# Mutating a helical minibinder against a Microlunatus polyketide cyclase family protein

The target is a Microlunatus protein annotated as polyketide cyclase/dehydrase and lipid transport, possibly a single domain: MLLVTASVRADATAAAAWRAVIDWPGQARWIPLTMVRVRTGHATGLGVRVEAFSGLRVGPLRFGLLDRFVVAGWREPDADGGPGEVEVLHLGPGFTGVGTIQVLSVPGGSIIAVTESFLPPGGAVVAPLVRPLLPLLRAGLSFSLRRLARLLSRELA

The starting design is an 80-residue minibinder: DEEKELEEKKKDFKELLKDLKKYAKVQLKETKDPEDRKQILKTVRRIALKNFDQRKDFLGKIDDDFLKRFKKAFKFMKKF

The target site is a stretch of β-strands and bordering loops, where charged Arg49 and Glu87 accompany nonpolar Leu46, Val70, Leu89, Val98 and Leu119. The binder meets it with its first two helices.

Every structure and binding verdict here comes from computation, not measurement. Each step mutates the baseline, the best binder up to that point.

## Step 1: aspartate 19 to phenylalanine, tyrosine 23 to leucine, isoleucine 47 to lysine, lysine 50 to histidine

With these mutations, predicted association is strongly disfavored relative to the baseline. No reliable pose emerges. In the baseline, Asp19 and Lys50 form salt bridges with target Arg49 and Glu87, Ile47 rests against Glu87, and Tyr23 covers target Leu89, Gly97 and Val98. Removing charge partners and aromatic surface together could explain the loss, though the blame cannot be divided.

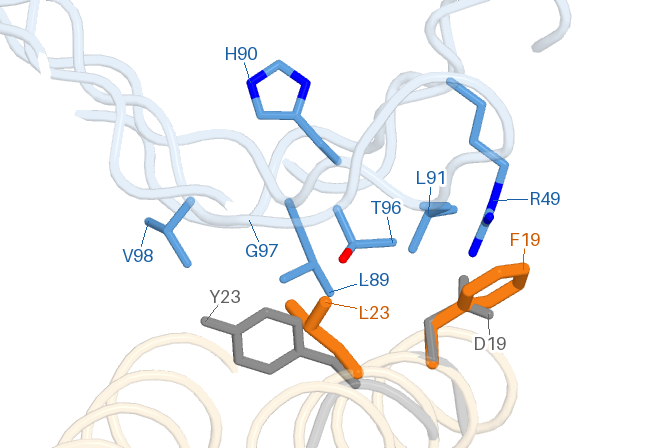
Leu23 and Phe19, overlaid on the earlier pose near target Arg49 and Leu89, with old side chains gray, new ones orange and target residues blue. Each close-up shows one of several predicted models, with close polar atoms joined by dashes; the text follows the consensus of the predictions, so the two can differ.

## Step 2: glutamine 27 to tyrosine

Predicted binding after this mutation is worse than the baseline's. Gln27, in helix 1, hydrogen-bonds to target Thr96 and lies against target Leu119, whereas the variant cannot be placed with confidence. A rigid ring probably fits poorly where an amide meets the threonine.

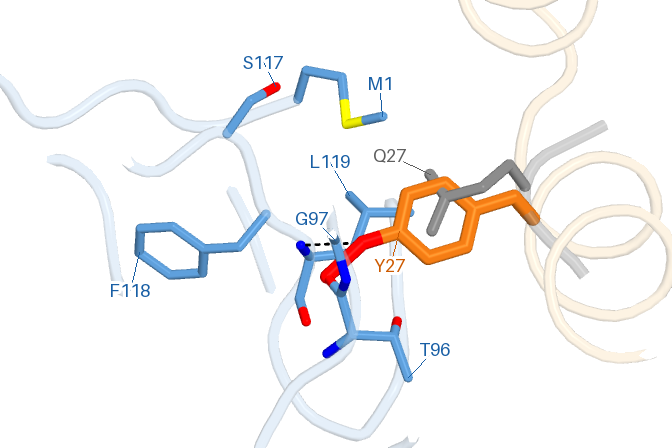
Glutamine 27 to tyrosine, near target Thr96 and Leu119.

## Step 3: aspartate 12 to glutamate, glutamate 30 to aspartate, lysine 50 to isoleucine, glutamine 54 to arginine

If you make these mutations, modelled binding goes down. The pose becomes uncertain. Asp12 only grazes the target, but Glu30 and Gln54 hydrogen-bond to the backbone of target Ala124 and Trp74, respectively. Shorter Asp30 may fall out of reach, and Ile50 cannot pair with target Glu87.

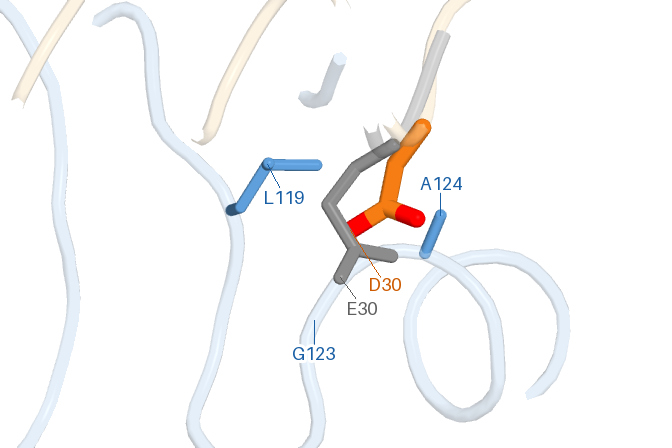
Glutamate 30 to aspartate, near target Leu119, Gly123 and Ala124.

## Step 4: threonine 43 to valine, isoleucine 47 to asparagine

This pair is expected to weaken binding greatly. Both positions lie in helix 2, Thr43 brushing target Val98 and Ile47 leaning on target Glu87. The variant has no dependable pose. Valine roughly preserves threonine's shape, so polar Asn47 is the likelier cause, although neither is tested alone.

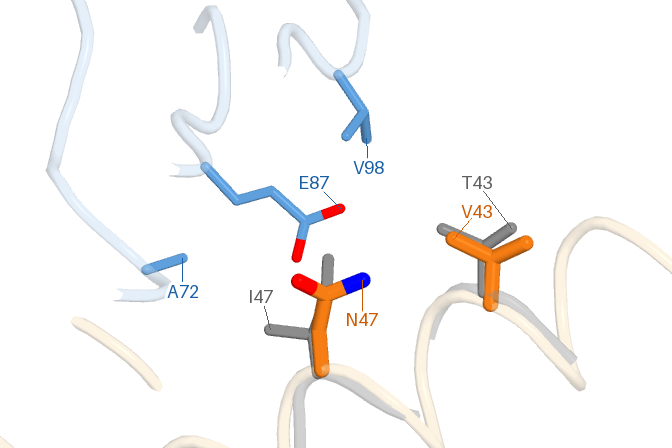
Asn47 and Val43, overlaid on the earlier pose near target Ala72, Glu87 and Val98.

## Step 5: tyrosine 23 to glutamine, isoleucine 47 to asparagine

For this variant, computed association is heavily disfavored relative to the baseline. Again no trustworthy pose appears. Amides replace both the ring over target Leu89 and Val98 and the hydrocarbon beside target Glu87, plausibly leaving too little nonpolar surface against the strands.

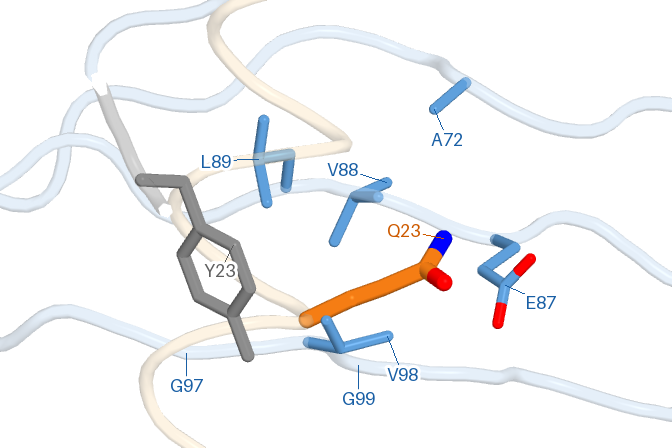
Gln23, overlaid on the earlier pose near target Leu89, Gly97 and Val98.

## Step 6: aspartate 19 to histidine

Binding of this mutant is predicted to be worse than the baseline's. Its placement is unresolved. Asp19 pairs with target Arg49 and touches target Leu91; largely neutral histidine cannot keep that salt bridge. As a lone mutation, this suggests that the negative charge matters.

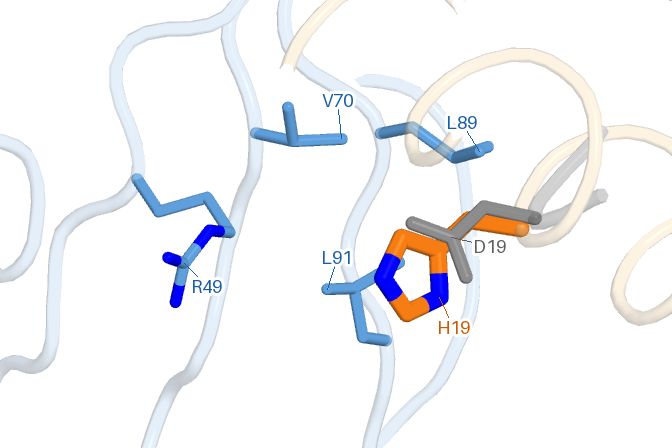
Aspartate 19 to histidine, near target Arg49 and Leu91.

## Step 7: arginine 46 to tyrosine

Make this mutation, and predicted binding falls. No convincing pose remains. Binder Arg46 normally joins Lys50 in pairing with target Glu87, and tyrosine has no positive charge to offer. Lys50 alone apparently cannot compensate.

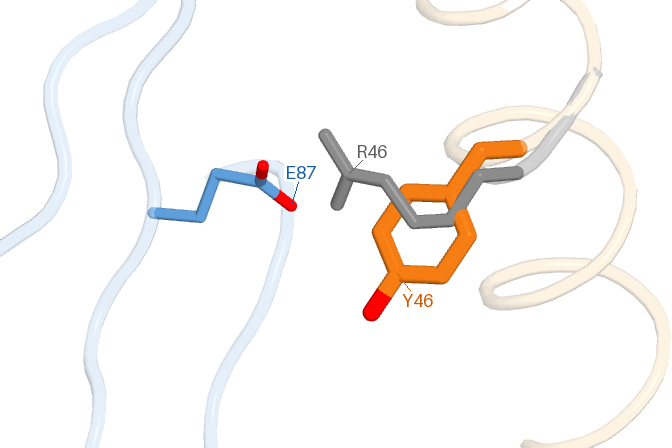
Arginine 46 to tyrosine, near target Glu87.

## Step 8: glutamate 8 to glutamine, aspartate 12 to serine, glutamine 27 to asparagine, threonine 31 to histidine

These mutations are expected to strengthen binding, and the variant becomes the baseline. Ser12 hydrogen-bonds to the backbone of target Leu46 and sits against Gly47, where aspartate only skimmed His42. Asn27 keeps the bond to target Thr96 but releases Leu119. In the binder's loop, His31 covers target Leu119 and Gly123, where threonine had no lasting contact. Gln8 remains peripheral.

Elsewhere, binder Phe13 gains target Leu46, while binder Asn51 loses its bond to target Ala72. Closer fit at both ends of helix 1 may explain the gain, but no single mutation can claim it.

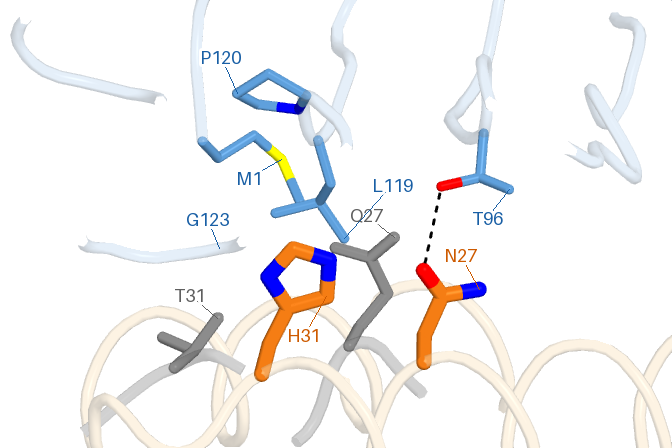
Glutamine 27 to asparagine and threonine 31 to histidine, near target Thr96, Leu119 and Gly123.

## Step 9: glutamine 39 to aspartate

For this mutant, predicted association is on par with the baseline, which stays. Gln39, in helix 2, lies against target Met1, and shorter aspartate scarcely reaches it. That contact seems to contribute little.

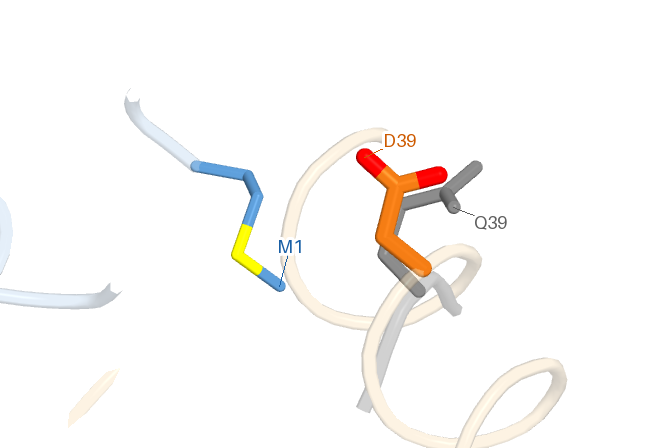
Glutamine 39 to aspartate, near target Met1.

## Step 10: leucine 16 to phenylalanine

Modelled binding after this mutation about matches the baseline's, and it is not kept. Leu16 touches target Val70 and Ala72; the ring retains only Ala72. Binder Ile47 gains target Val98, while binder Phe13 loses target Leu46. These and other exchanges appear to cancel.

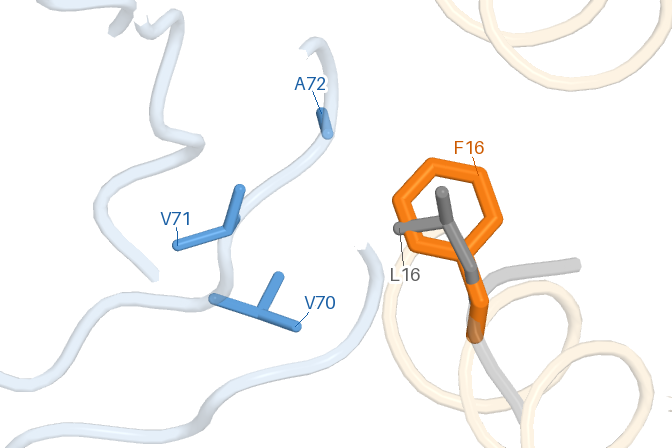
Leucine 16 to phenylalanine, near target Val70 and Ala72.

## Step 11: glutamine 39 to phenylalanine

If you make this mutation, predicted binding goes up, giving a new baseline. Phe39 keeps target Met1 and extends over Gly97, Ser117 and Leu119. Glycine, lacking a side chain, leaves room for a ring, and methionine and leucine offer nonpolar flanks. Filling that space, which neither glutamine nor aspartate does, probably outweighs small packing losses at binder Leu16 and Tyr23.

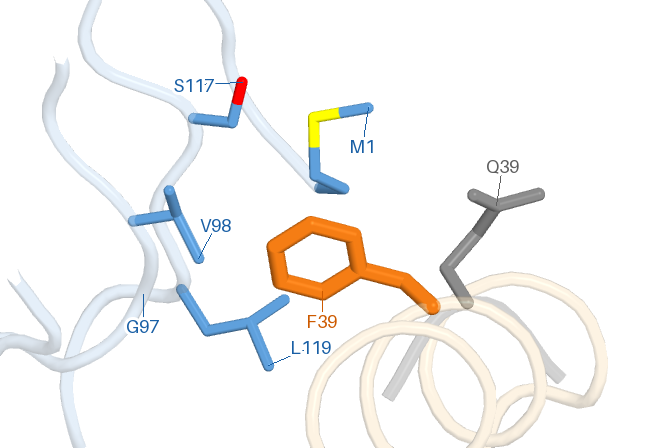
Glutamine 39 to phenylalanine, near target Met1, Gly97, Ser117 and Leu119.

## Step 12: aspartate 19 to threonine, tyrosine 23 to phenylalanine, isoleucine 40 to arginine, arginine 46 to leucine

This set is expected to weaken binding sharply. It yields no credible pose. The charges facing target Arg49 and Glu87 at positions 19 and 46 disappear, echoing steps 6 and 7. Phe23 lacks the hydroxyl that presumably bonds to target Gly97's backbone, and Arg40 brings charge where isoleucine meets target Leu119. Any of these could contribute.

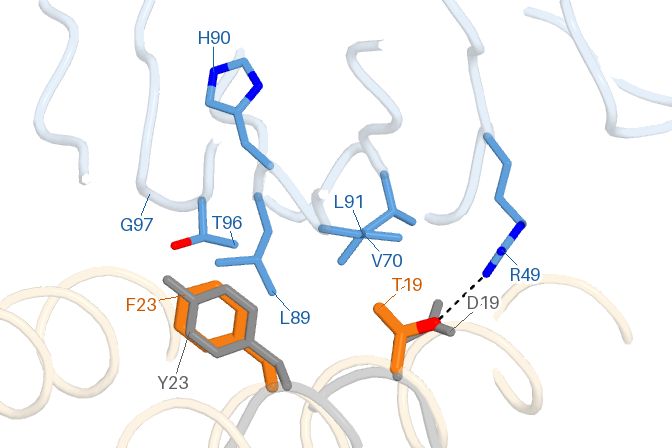
Tyrosine 23 to phenylalanine and aspartate 19 to threonine, near target Arg49, Leu89 and Gly97.

## Step 13: lysine 25 to aspartate

For this mutant, computed association is disfavored relative to the baseline. Neither residue steadily touches the target, yet binder Tyr23 loses its bond to target Gly97 amid other shifts. The effect is presumably indirect, perhaps reflecting aspartate's poor helix-forming tendency.

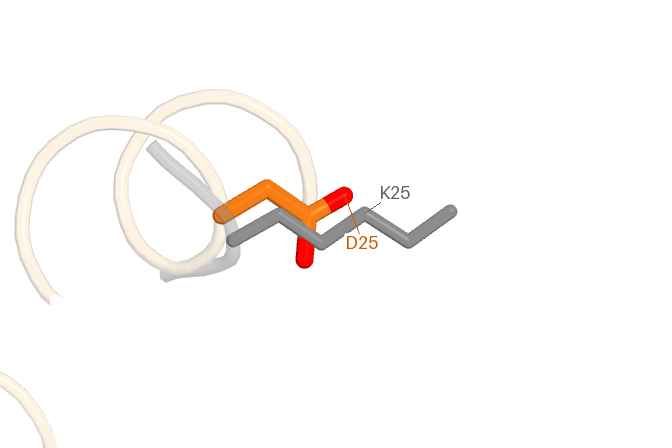
Lysine 25 to aspartate, with no target residue close enough to draw.

## Step 14: asparagine 51 to lysine

Predicted binding of this mutant is worse than the baseline's. Asn51, in helix 2, just brushes target Leu46, and lysine finds no stable partner. So small a change in contacts does not explain the decline.

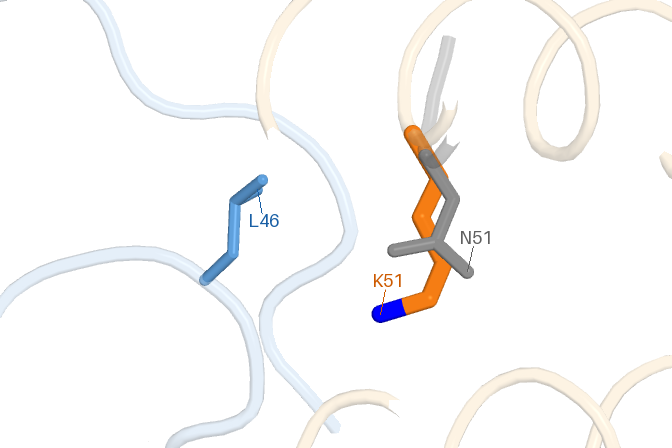
Asparagine 51 to lysine, near target Leu46.

## Step 15: glutamate 5 to glutamine

Make this mutation, and modelled binding stays put, as does the baseline. Glu5, early in helix 1, grazes target His42, while glutamine makes no persistent contact. Charge at this edge seems dispensable.

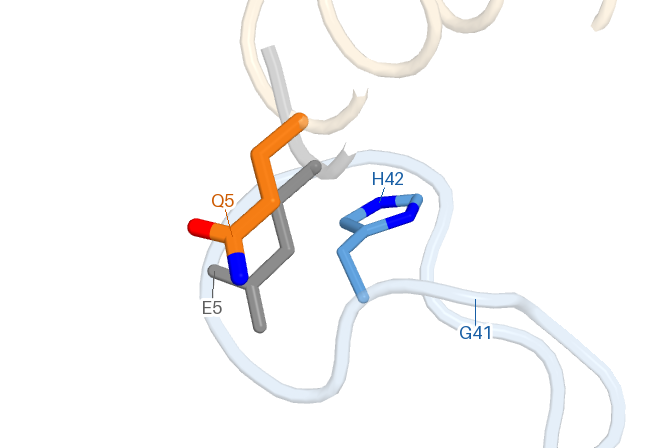
Glutamate 5 to glutamine, near target Gly41 and His42.

## Step 16: leucine 16 to isoleucine, aspartate 57 to lysine

This pair is expected to strengthen binding, and both mutations are carried forward. Leucine's packing on target Val70 gives way to isoleucine's light touch across Gly47, Val70, Val71 and Ala72. Binder Gln54 gains a hydrogen bond to target Ala72's backbone. Position 57 has no steady contact before or after. The helices may settle better, but either mutation could be responsible.

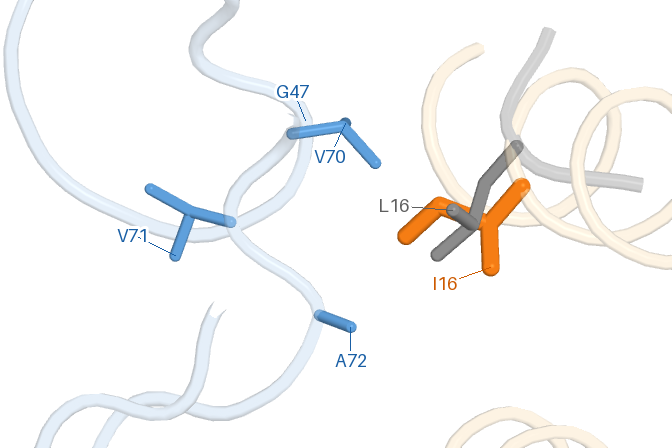
Leucine 16 to isoleucine, near target Gly47, Val70, Val71 and Ala72.

## Step 17: leucine 20 to phenylalanine

With this mutation, predicted association is strongly disfavored relative to the baseline. Leu20 hardly reaches target Leu89, whereas Phe20 presses on both Leu89 and Ala72. However, binder Ile47 loses Leu89, and Tyr23 and Gln54 lose their bonds to the backbone of target Gly97 and Ala72. The ring may act as a wedge, gaining contact at its neighbors' expense.

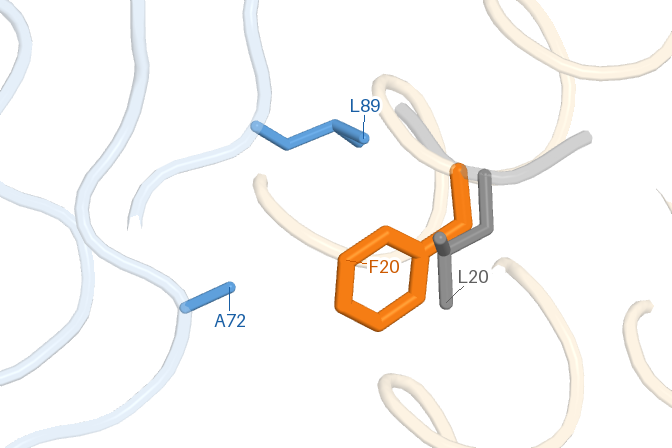
Leucine 20 to phenylalanine, near target Ala72 and Leu89.

## Step 18: glutamine 8 to histidine, glutamate 15 to serine, tyrosine 23 to asparagine, histidine 31 to tyrosine

Computed binding after these mutations is far worse than the baseline's. No firm pose is found. In the baseline, Gln8 meets target His42, Glu15 skims target Arg49, and His31 covers target Leu119 and Gly123. Asn23 is a plausible culprit, being too small to replace the ring over target Leu89 and Thr96, but it is not isolated.

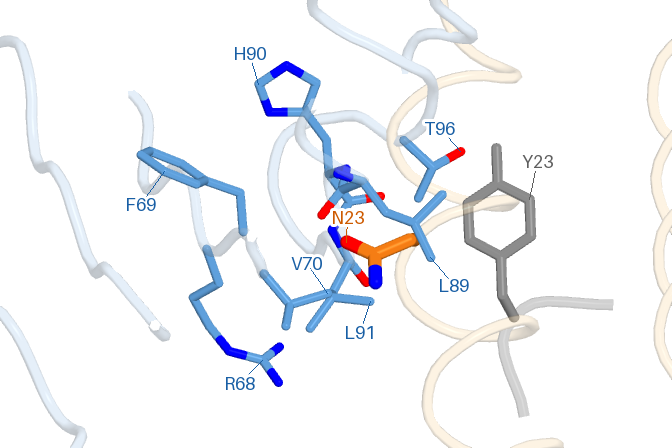
Asn23, overlaid on the earlier pose near target Leu89 and Thr96.

## What the target asks of a binder

The best design comes from step 16 and also carries the mutations of steps 8 and 11: DEEKELEQKKKSFKEILKDLKKYAKVNLKEHKDPEDRKFILKTVRRIALKNFDQRKKFLGKIDDDFLKRFKKAFKFMKKF

Its predicted binding is far better than the starting design's, with a confidently modelled interface.

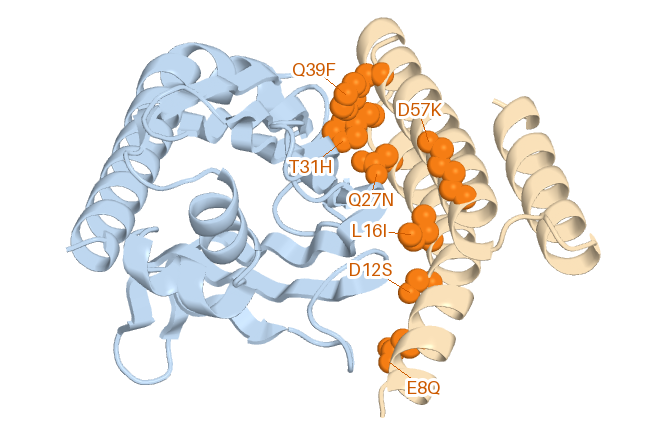
The final complex, with the target pale blue, the binder pale orange and side chains that differ from the start as orange spheres.

The predictions favor complementary charges: binder Asp19 opposite target Arg49, and binder Arg46 and Lys50 opposite target Glu87. Over the strands they favor Tyr23, with its ring and backbone hydrogen bond, and nonpolar Ile47 against target Ala72 and Leu89. The evidence for positions 23, 47 and 50 comes only from combined mutations.

The clearest single predicted gain is an aromatic ring at binder position 39, beside target Met1, Gly97 and Leu119. The favored design also has small polar Ser12 at target Leu46's backbone, an amide at 27 for target Thr96, His31 against target Leu119, Gln54 at the backbone of target Ala72 and Trp74, and Ile16 introduced alongside Lys57.

The models argue against removing the salt bridges, placing aromatic rings at binder positions 20 or 27, and introducing Asp25 or Lys51. Added bulk appears to help where the target has room for it and the surrounding contacts largely survive.